Q: The site on this target, ATP synthase subunit delta from Gammaproteobacteria, mixes greasy side chains with charged ones, mostly acidic. A binder has to cover the first kind without stranding the second away from water. How does a 67-residue minibinder cope? Here are the sequences.

Target: MAQESITIARPYADAIFARAKESSSLEQWSQTLELLGTVMSDAAMSDVVGNPNISKQQLTEMILGIGGEQLTGEAENLVRLLVENGRLVIAPEIATLFEERKNAERGVLEVELVSAYVIDEDQKQALADALKAKLGSDINMTTSEDPELIGGMRIRAGDLVIDGSVQGQLTKLANELGI

Starting binder: MTEEELEKKFGYKSDEPHIKRVDFLDSNITAEELIKIFEERFNIAPDEKTAERFLELLKKIREKLEQ

The two are predicted to dock like this:
């Protein structure tokens, strides 16, 4: 059951992802699919969709009304297609698979910077920008202070830990990630 | 169903009649108004608990759209 839903959802997610890349609208489609997935995962919607009195046209009208301006243009066409094909119920799976494709393509590295010194926002942004330039990934950096830290600074990305100079750390991080 | 076929389908303009949207994102919708909308537009007669759960969904959606 869940495996069949994922199998059916994958072509939709792949097609939406390809279109989003063509039109440079990955974030817009991510928001649209998150909205549809949220709506179709909610128990209030399960009660409505299961009601035999609601037609496909009425269901479409309801979804477009809930989504407002987020569900216009191509997003509206997607909603109509999903309702026509009886696939609206797998919108959560489509959203999940789309996000998996987006994360795999773009990569967002969670990076922790631990420092014995105060790191201001300009320094933090400069390091994040350098890491992005070197690694080709968006960086979500968090900072913390540890005055007892030997070596003055540590950068952690997943299981990789690097001490020492910022340039040395960037080179080592890239090597460990296979970039 | 190929990736190319899916792209063509949801990238084209529909000849379907225009559907006049219910504005669910108006933050002033009350439970009484929601029940009337369900009865008039969707042929559903919800009880008060169902309407309240739907209002909670609408609040969740509004919050997502404001972020």
């Amino acid at each position: 059951m869940a495996q069949e839903s994922i199998t059916i959802a994958r072509p939709y997610a792949d097609a939406i992802f390809a279109r989003a890349k063509e039109s440079s609208s990955l974030e817009q489609w991510s928001q649209t699919l998150e909205l549809l997935g949220t709506v179709m995962s909610d128990a209030a919607m399960s009660d409505v969709v299961g009601n035999p009195n609601i037609s496909k046209q009425q269901l479409t009208e309801m979804i477009l009304g809930i989504g407002g301006e987020q569900l216009t243009g191509e997003a509206e066409n997607l909603v109509r297609l999903l309702v026509e094909n009886g696939r609206l119920v797998i919108a959560p799976e489509i959203a999940t698979l789309f996000e998996e494709r987006k994360n795999a393509e773009r990569g967002v590295l969670e990076v922790e910077l631990v420092s014995a010194y105060v790191i201001d926002e300009d320094q933090k942004q400069a390091l994040a920008d350098a890491l992005k330039a070197k690694l080709g990934s968006d960086i979500n950096m968090t900072t913390s202070e540890d005055p007892e830290l030997i070596g003055g600074m540590r950068i952690r990305a997943g299981d990789l830990v690097i001490d020492g100079s910022v340039q040395g750390q960037l080179t080592k991080l890239a090597n460990e990630l296979g970039i | 169903m190929t990736e190319e076929e899916l792209e063509k389908k949801f990238g084209y303009k529909s000849d379907e009649p225009h559907i006049k949207r219910v504005d669910f994102l108006d933050s002033n919708i009350t439970a009484e108004e929601l029940i009337k909308i369900f009865e008039e537009r969707f042929n559903i007669a919800p009880d008060e608990k169902t309407a309240e759960r739907f209002l909670e969904l609408l609040k969740k959606i509004r919050e997502k759209l404001e972020q």

A: Every structure and every change in binding discussed here comes from computation, with no measurement to confirm it. All edits are to the binder, and each variant is made from, and compared with, the best design so far.

Q: Binder R41 pairs with target E61 and hydrogen-bonds with Q58, F54 rests on target M45, V48, M62 and I66, and K64 pairs with target E34. Does R41Y/F54S/K64N affect binding?

A: It seems to: predicted binding weakens sharply. No reliable bound structure emerges. Serine probably leaves the greasy patch uncovered, though two salt bridges go at the same time.

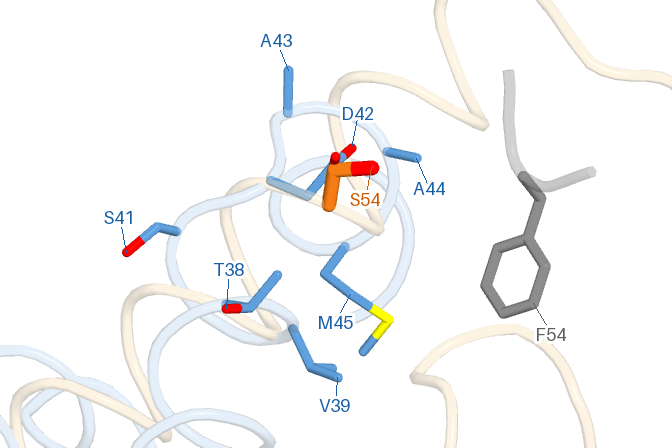
F54S overlaid on the earlier pose near target D42, A44 and M45, with the old side chain gray, the new one orange and target residues blue. Throughout, dashed lines are the polar contacts of just the one model drawn; the text goes by what most predictions agree on, which may be fewer bonds.

Q: Binder E7 grazes the target, F24 lies against target M62, G65 and I66, and L57 against target D42 and M45. Weaker or stronger with E7D/F24I/L57W?

A: Much weaker, as predicted, with no convincing placement. Tryptophan may be too bulky for leucine's space, or isoleucine's early branch may disturb the loop.

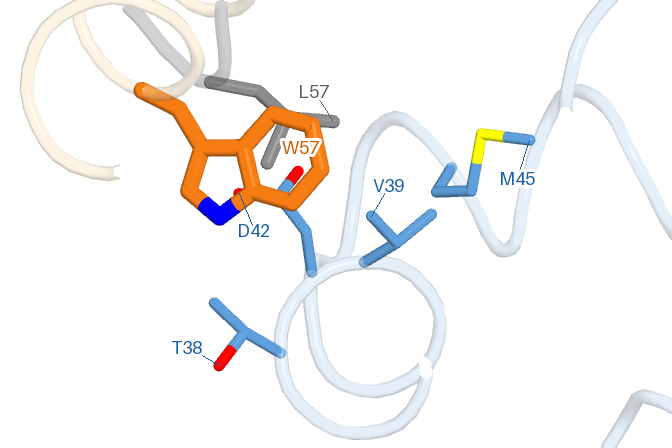
L57W beside target T38, V39, D42 and M45.

Q: Binder K8 has no lasting contact, while I61 touches target L35, T38, V39 and I66. How does K8N/F24L/I61V alter the interaction?

A: Its predicted strength is about unaltered, so the starting design stays. Binder L24 keeps target G65 and I66 and adds a backbone hydrogen bond to G65, while V61 holds only target I66. Gains and losses may cancel.

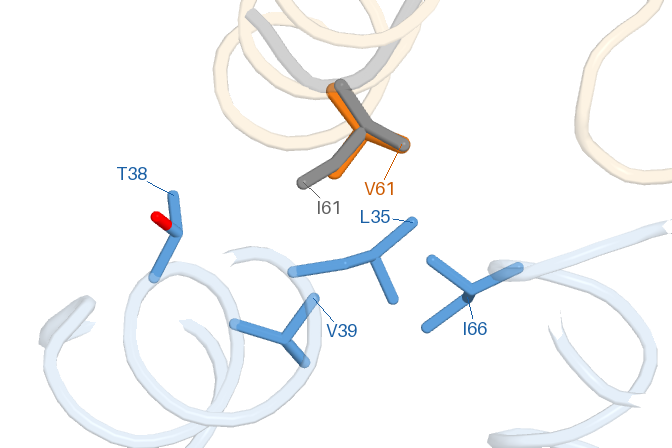
I61V among target L35, T38, V39 and I66.

Q: Binder L25, next to F24, only brushes target G65 through G68. Is F24K/L25I/K64N a downgrade?

A: Yes, a large predicted downgrade. Binder I25 now bonds to the backbone of target G65, K24 touches target G68, and N64 has no stable partner. Binder R21 also loses target L64, L71 and E76. The loop appears to shift, perhaps because lysine's charge suits the greasy patch poorly.

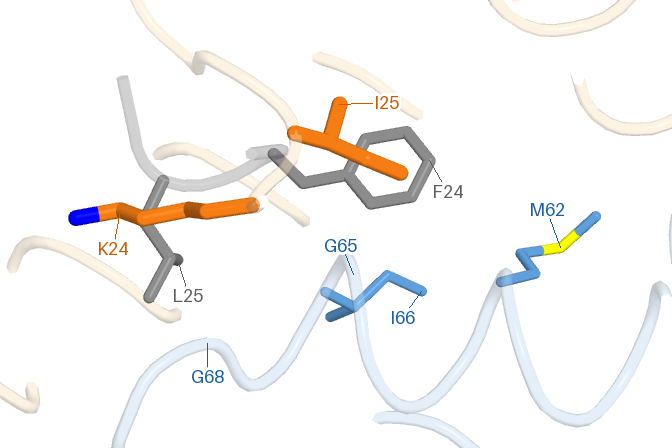
L25I and F24K near target M62, G65, I66 and G68, with the old binder overlaid on the new pose.

Q: Binder R53 forms a salt bridge with target D47. Is L25M/R53N/I61K likely to strengthen binding?

A: No, it probably weakens it greatly, and no dependable complex is predicted. Lysine would bring a charge among the nonpolar side chains that binder I61 covers, and asparagine cannot replace the salt bridge.

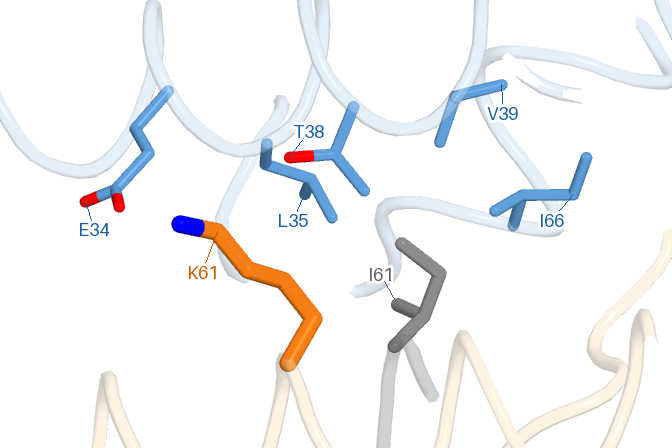
I61K near target E34, L35, T38, V39 and I66.

Q: Binder E16 has no regular partner, F42 sits against target Q58, E61 and M62, and I44 against target I54. True or false: E16Y/F42R/I44W boosts affinity.

A: False; predicted affinity falls steeply, and the binder finds no clear position. Arginine might seem a match for target E61, but it gives up the ring covering M62. Tryptophan may also crowd its neighbors.

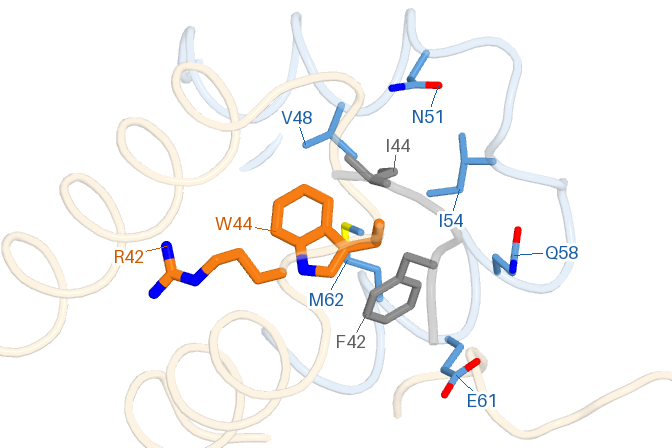
F42R and I44W overlaid on the earlier pose near target I54, Q58, E61 and M62.

Q: Binder M1 touches target Y12, and E3 skims target D14 and A15. Does M1Y/E3M/I61L affect binding?

A: It seems to: modelled binding weakens greatly. Binder Y1 touches target P11, M3 hardly engages, and L61 keeps target T38 and V39 but loses L35 and I66. Binder F10 and F54 shed contacts too. Leucine's different branching may fit poorly, though the other edits could be responsible.

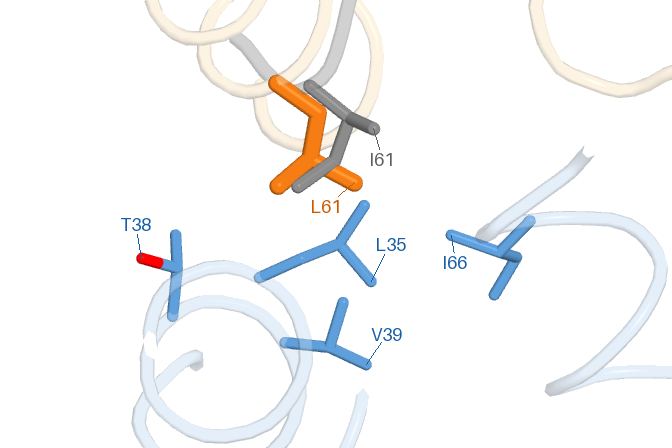
I61L among target L35, T38, V39 and I66.

Q: Binder L6 nestles against target Y12, A15 and L81, and R41 and F42 both meet target Q58 and E61. Weaker or stronger with L6A/R41K/F42Y?

A: Weaker, by prediction. Binder K41 preserves arginine's contacts, but A6 no longer holds the target, Y42 loses target E61, and F38 loses target M62. Reduced packing looks a likelier cause than the swap of positive residues.

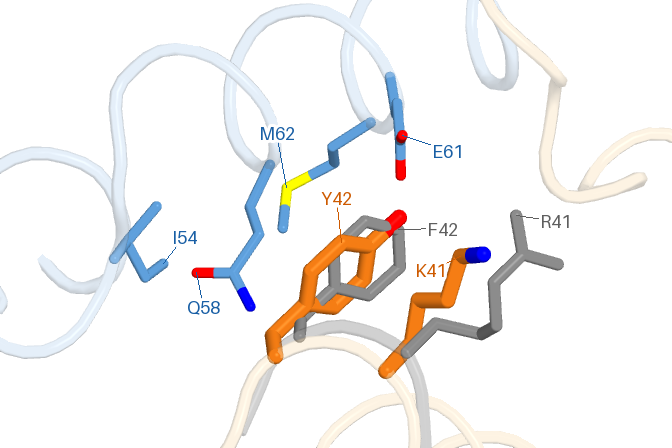
F42Y and R41K beside target I54, Q58, E61 and M62.

Q: Binder E16 and I19 have no lasting contacts, and K64 meets target E34 and T38. What does E16V/I19V/K64R do to the interaction?

A: It leaves predicted binding about level and is not carried forward. Binder R64 does what lysine did, V19 stays unengaged, and V16 reaches target R80, apparently to little benefit.

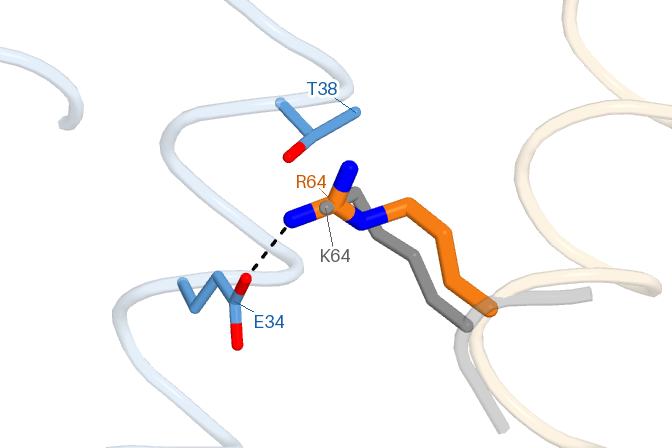
K64R with target E34 and T38.

Q: Binder K20 just grazes target E61, the salt-bridge partner of binder R41. Should I19V/K20R/R41A count as a downgrade?

A: Yes, a severe one in the prediction, with no trustworthy bound arrangement. I19V has already appeared in a neutral variant, and K20R keeps its charge, so suspicion falls on alanine removing the salt bridge.

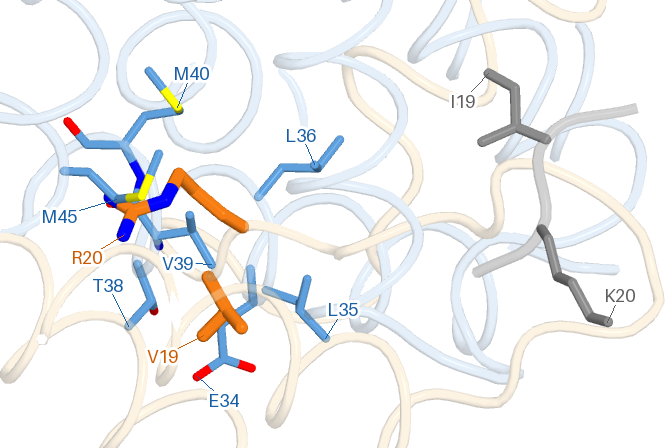
K20R and I19V overlaid on the earlier pose near target L35, T38, V39 and M45.

Q: Binder H18, like E16, has no steady partner, and F24 covers target M62, G65 and I66. Is E16L/H18E/F24L likely to strengthen binding?

A: Yes, that is the prediction, and this becomes the best design so far. Binder L16 lies against target R80, which E18 brushes, and L24 again bonds to the backbone of target G65. Binder P17 gains a backbone hydrogen bond with target R80, and I19 meets target T60 and L64. The loop seems to settle more closely as a whole, so no single edit earns the credit.

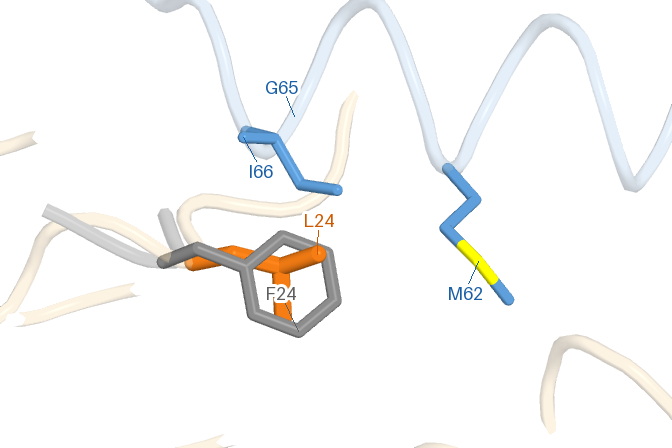
F24L beside target M62, G65 and I66.

Q: Binder L16 now touches target R80, F54 spans target M45, V48, M62 and I66, and K64 pairs with target E34. True or false: L16M/F54L/K64T raises affinity.

A: False; predicted affinity stays about level, and these edits are dropped. Binder M16 keeps target R80, L54 touches only target A44 and M45, and T64 lets go. Binder K60 loses its salt bridge with target D42 too. The contacts don't explain why so much loss is tolerated.

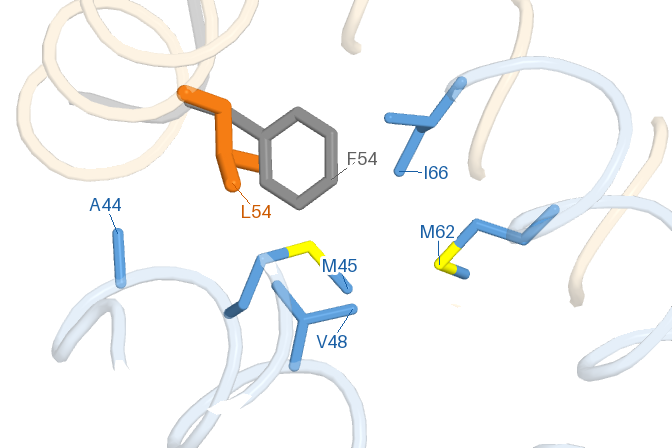
F54L among target A44, M45, V48, M62 and I66.

Q: Binder R21 hydrogen-bonds to the backbone of target L64, G68 and L71 and pairs with E76. Does R21I/F54M/K64N affect binding?

A: It seems to: predicted binding is far weaker, with no credible complex. Isoleucine's side chain can make none of those polar links. Since positions 54 and 64 tolerate some change, R21I is the leading suspect.

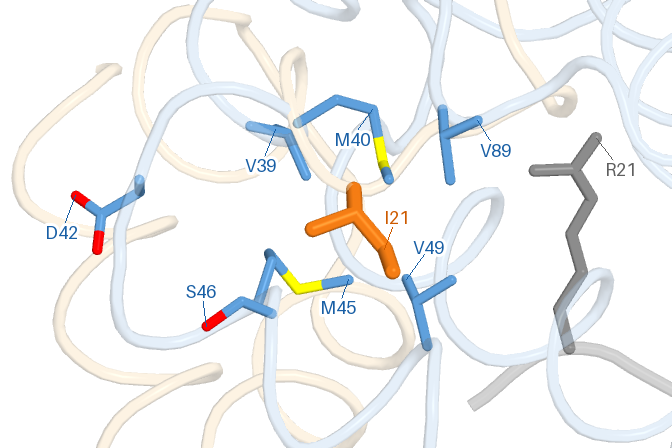
R21I overlaid on the earlier pose near target V39, M40, D42 and M45.

Q: Binder L16 rests on target R80, L24 on target G65 and I66, and F38 on target M62. Weaker or stronger with L16Q/L24R/F38H?

A: Far weaker, as computed, and the placement is uncertain. Each edit makes a nonpolar contact polar or charged, which probably makes burying it costly.

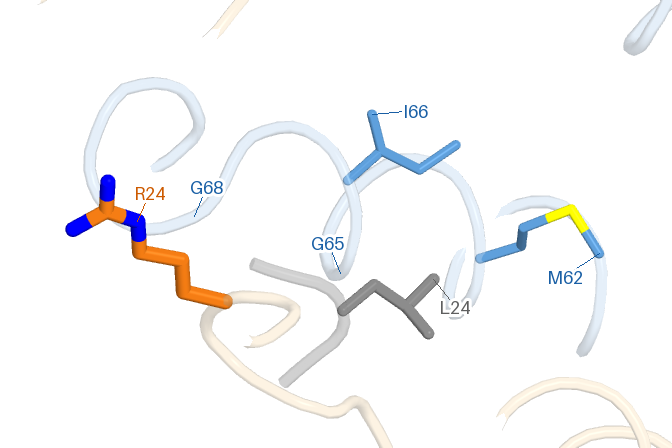
L24R overlaid on the earlier pose near target M62, G65, I66 and G68.

Q: Binder G11 skims target E74, I19 touches target T60, E61, L64 and R80, and N43 bonds to the backbone of target N53. How does G11Q/I19Q/N43V alter the interaction?

A: It is predicted to be greatly diminished. Binder Q11 gains target R19 and E74, and Q19 bonds to the backbone of target Q57, but of its old partners it keeps only T60. Binder V43 loses the hydrogen bond. The new contacts apparently cannot repay those losses.

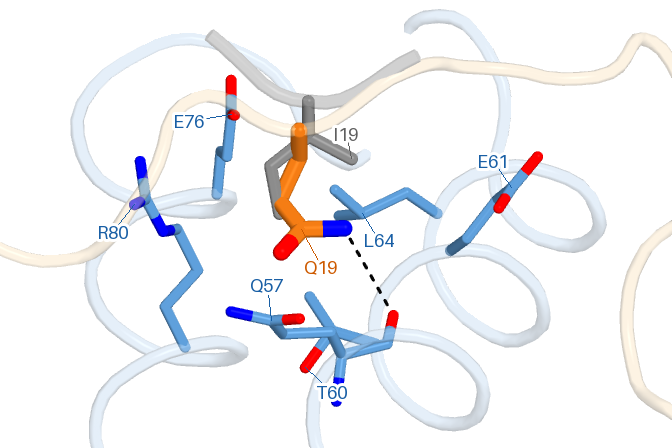
I19Q near target Q57, T60, E61, L64 and R80.

Q: Binder R21 reaches target E76 and nearby backbone, L24 holds target G65 and I66, and F54 covers the patch around target M45. Is R21Y/L24S/F54L a downgrade?

A: Yes, a large predicted one. Binder Y21 has no stable contact, S24 scarcely reaches the target, and L54 again touches target A44 and M45. Binder I19, L25 and R41 also lose contacts. F54L has appeared in a neutral variant, so the loop edits are likelier causes.

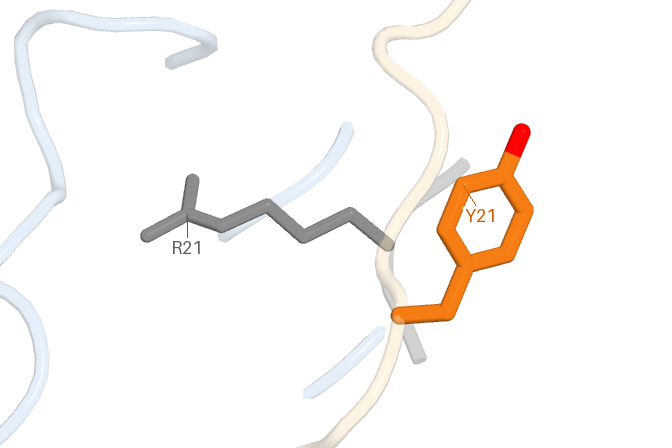
R21Y with the old binder overlaid on the new pose and no target residue close enough to draw.

Q: Binder Y12 grazes target N77, L24 lies on target G65 and I66, and R41 pairs with target E61. Is Y12K/L24F/R41I likely to strengthen binding?

A: No, it is expected to weaken it greatly, leaving no well-defined complex. Phenylalanine at 24 is accommodated in the starting design, which points toward the lost salt bridge, though Y12K may contribute.

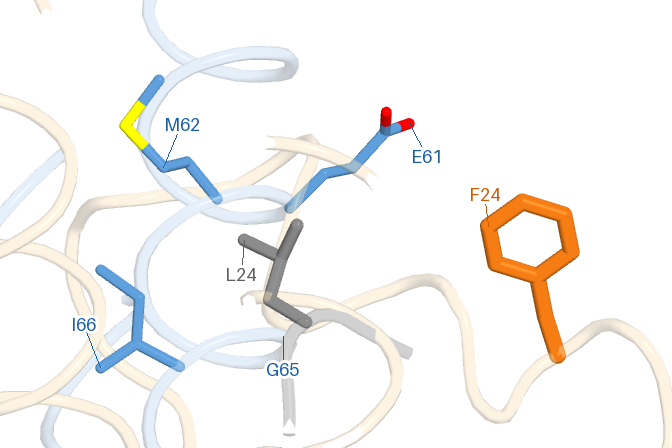
L24F overlaid on the earlier pose near target E61, M62, G65 and I66.

Q: Binder E3 has no steady contact, K20 brushes target E61, and K60 pairs with target D42. True or false: E3K/K20R/K60R boosts affinity.

A: True, predicted affinity rises, and the edits are kept. Binder R20 makes a backbone hydrogen bond with target E61, R60 retains the salt bridge, and K3 stays unengaged. Binder E18 gains a backbone hydrogen bond with target Q57, while R21 and L65 each give up a contact. A better-seated loop or more positive charge facing an acidic target could explain the gain.

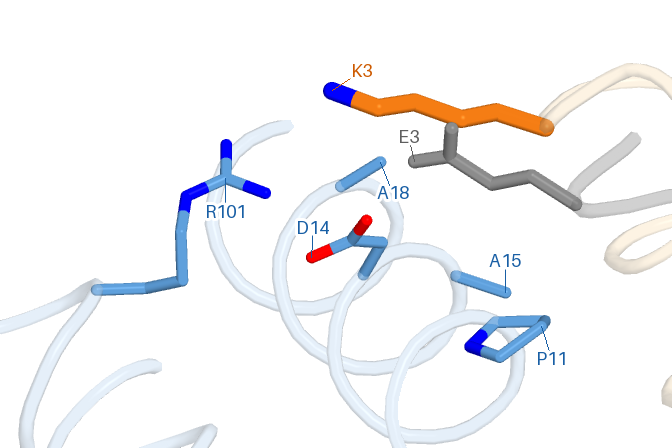
E3K near target P11, D14, A15, A18 and R101.

Q: Which design comes out best overall?

A: That one, which carries E3K/E16L/H18E/K20R/F24L/K60R and is predicted to bind far better than the start, with a confidently modelled interface.

Final binder: MTKEELEKKFGYKSDLPEIRRVDLLDSNITAEELIKIFEERFNIAPDEKTAERFLELLKRIREKLEQ

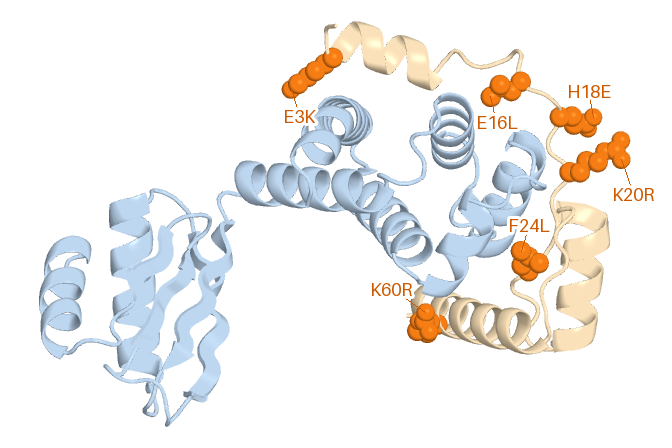
The whole final complex, with the target pale blue, the binder pale orange and side chains that differ from the start as orange spheres.

Q: What does this target want from a binder?

A: The predictions favor a nonpolar center, with binder F38, F42, F54, L57, L58 and I61 covering target L35, V39, M45, V48, M62 and I66. Leucine at 54 and valine at 61 appear tolerable. Binder F10 adds packing on target Y12, A15 and L81.

They also favor a close-fitting loop, with nonpolar binder residues at 16, 19 and 24 against target R80, L64 and the G65 and I66 pair, respectively, supported by backbone hydrogen bonds.

Around the edge, they favor positive side chains facing the target's acids, especially arginine at binder 21 for target E76 and arginine or perhaps lysine at 41 for target E61. Binder R53, R60 and K64 meet target D47, D42 and E34, though the last two bridges seem dispensable.

Because the edits come in groups, the cautions are inferences. Avoid removing the charge at binder 21 or 41, putting polar or charged side chains at 19, 24, 38, 42, 54 or 61, and forcing tryptophan into 44 or 57.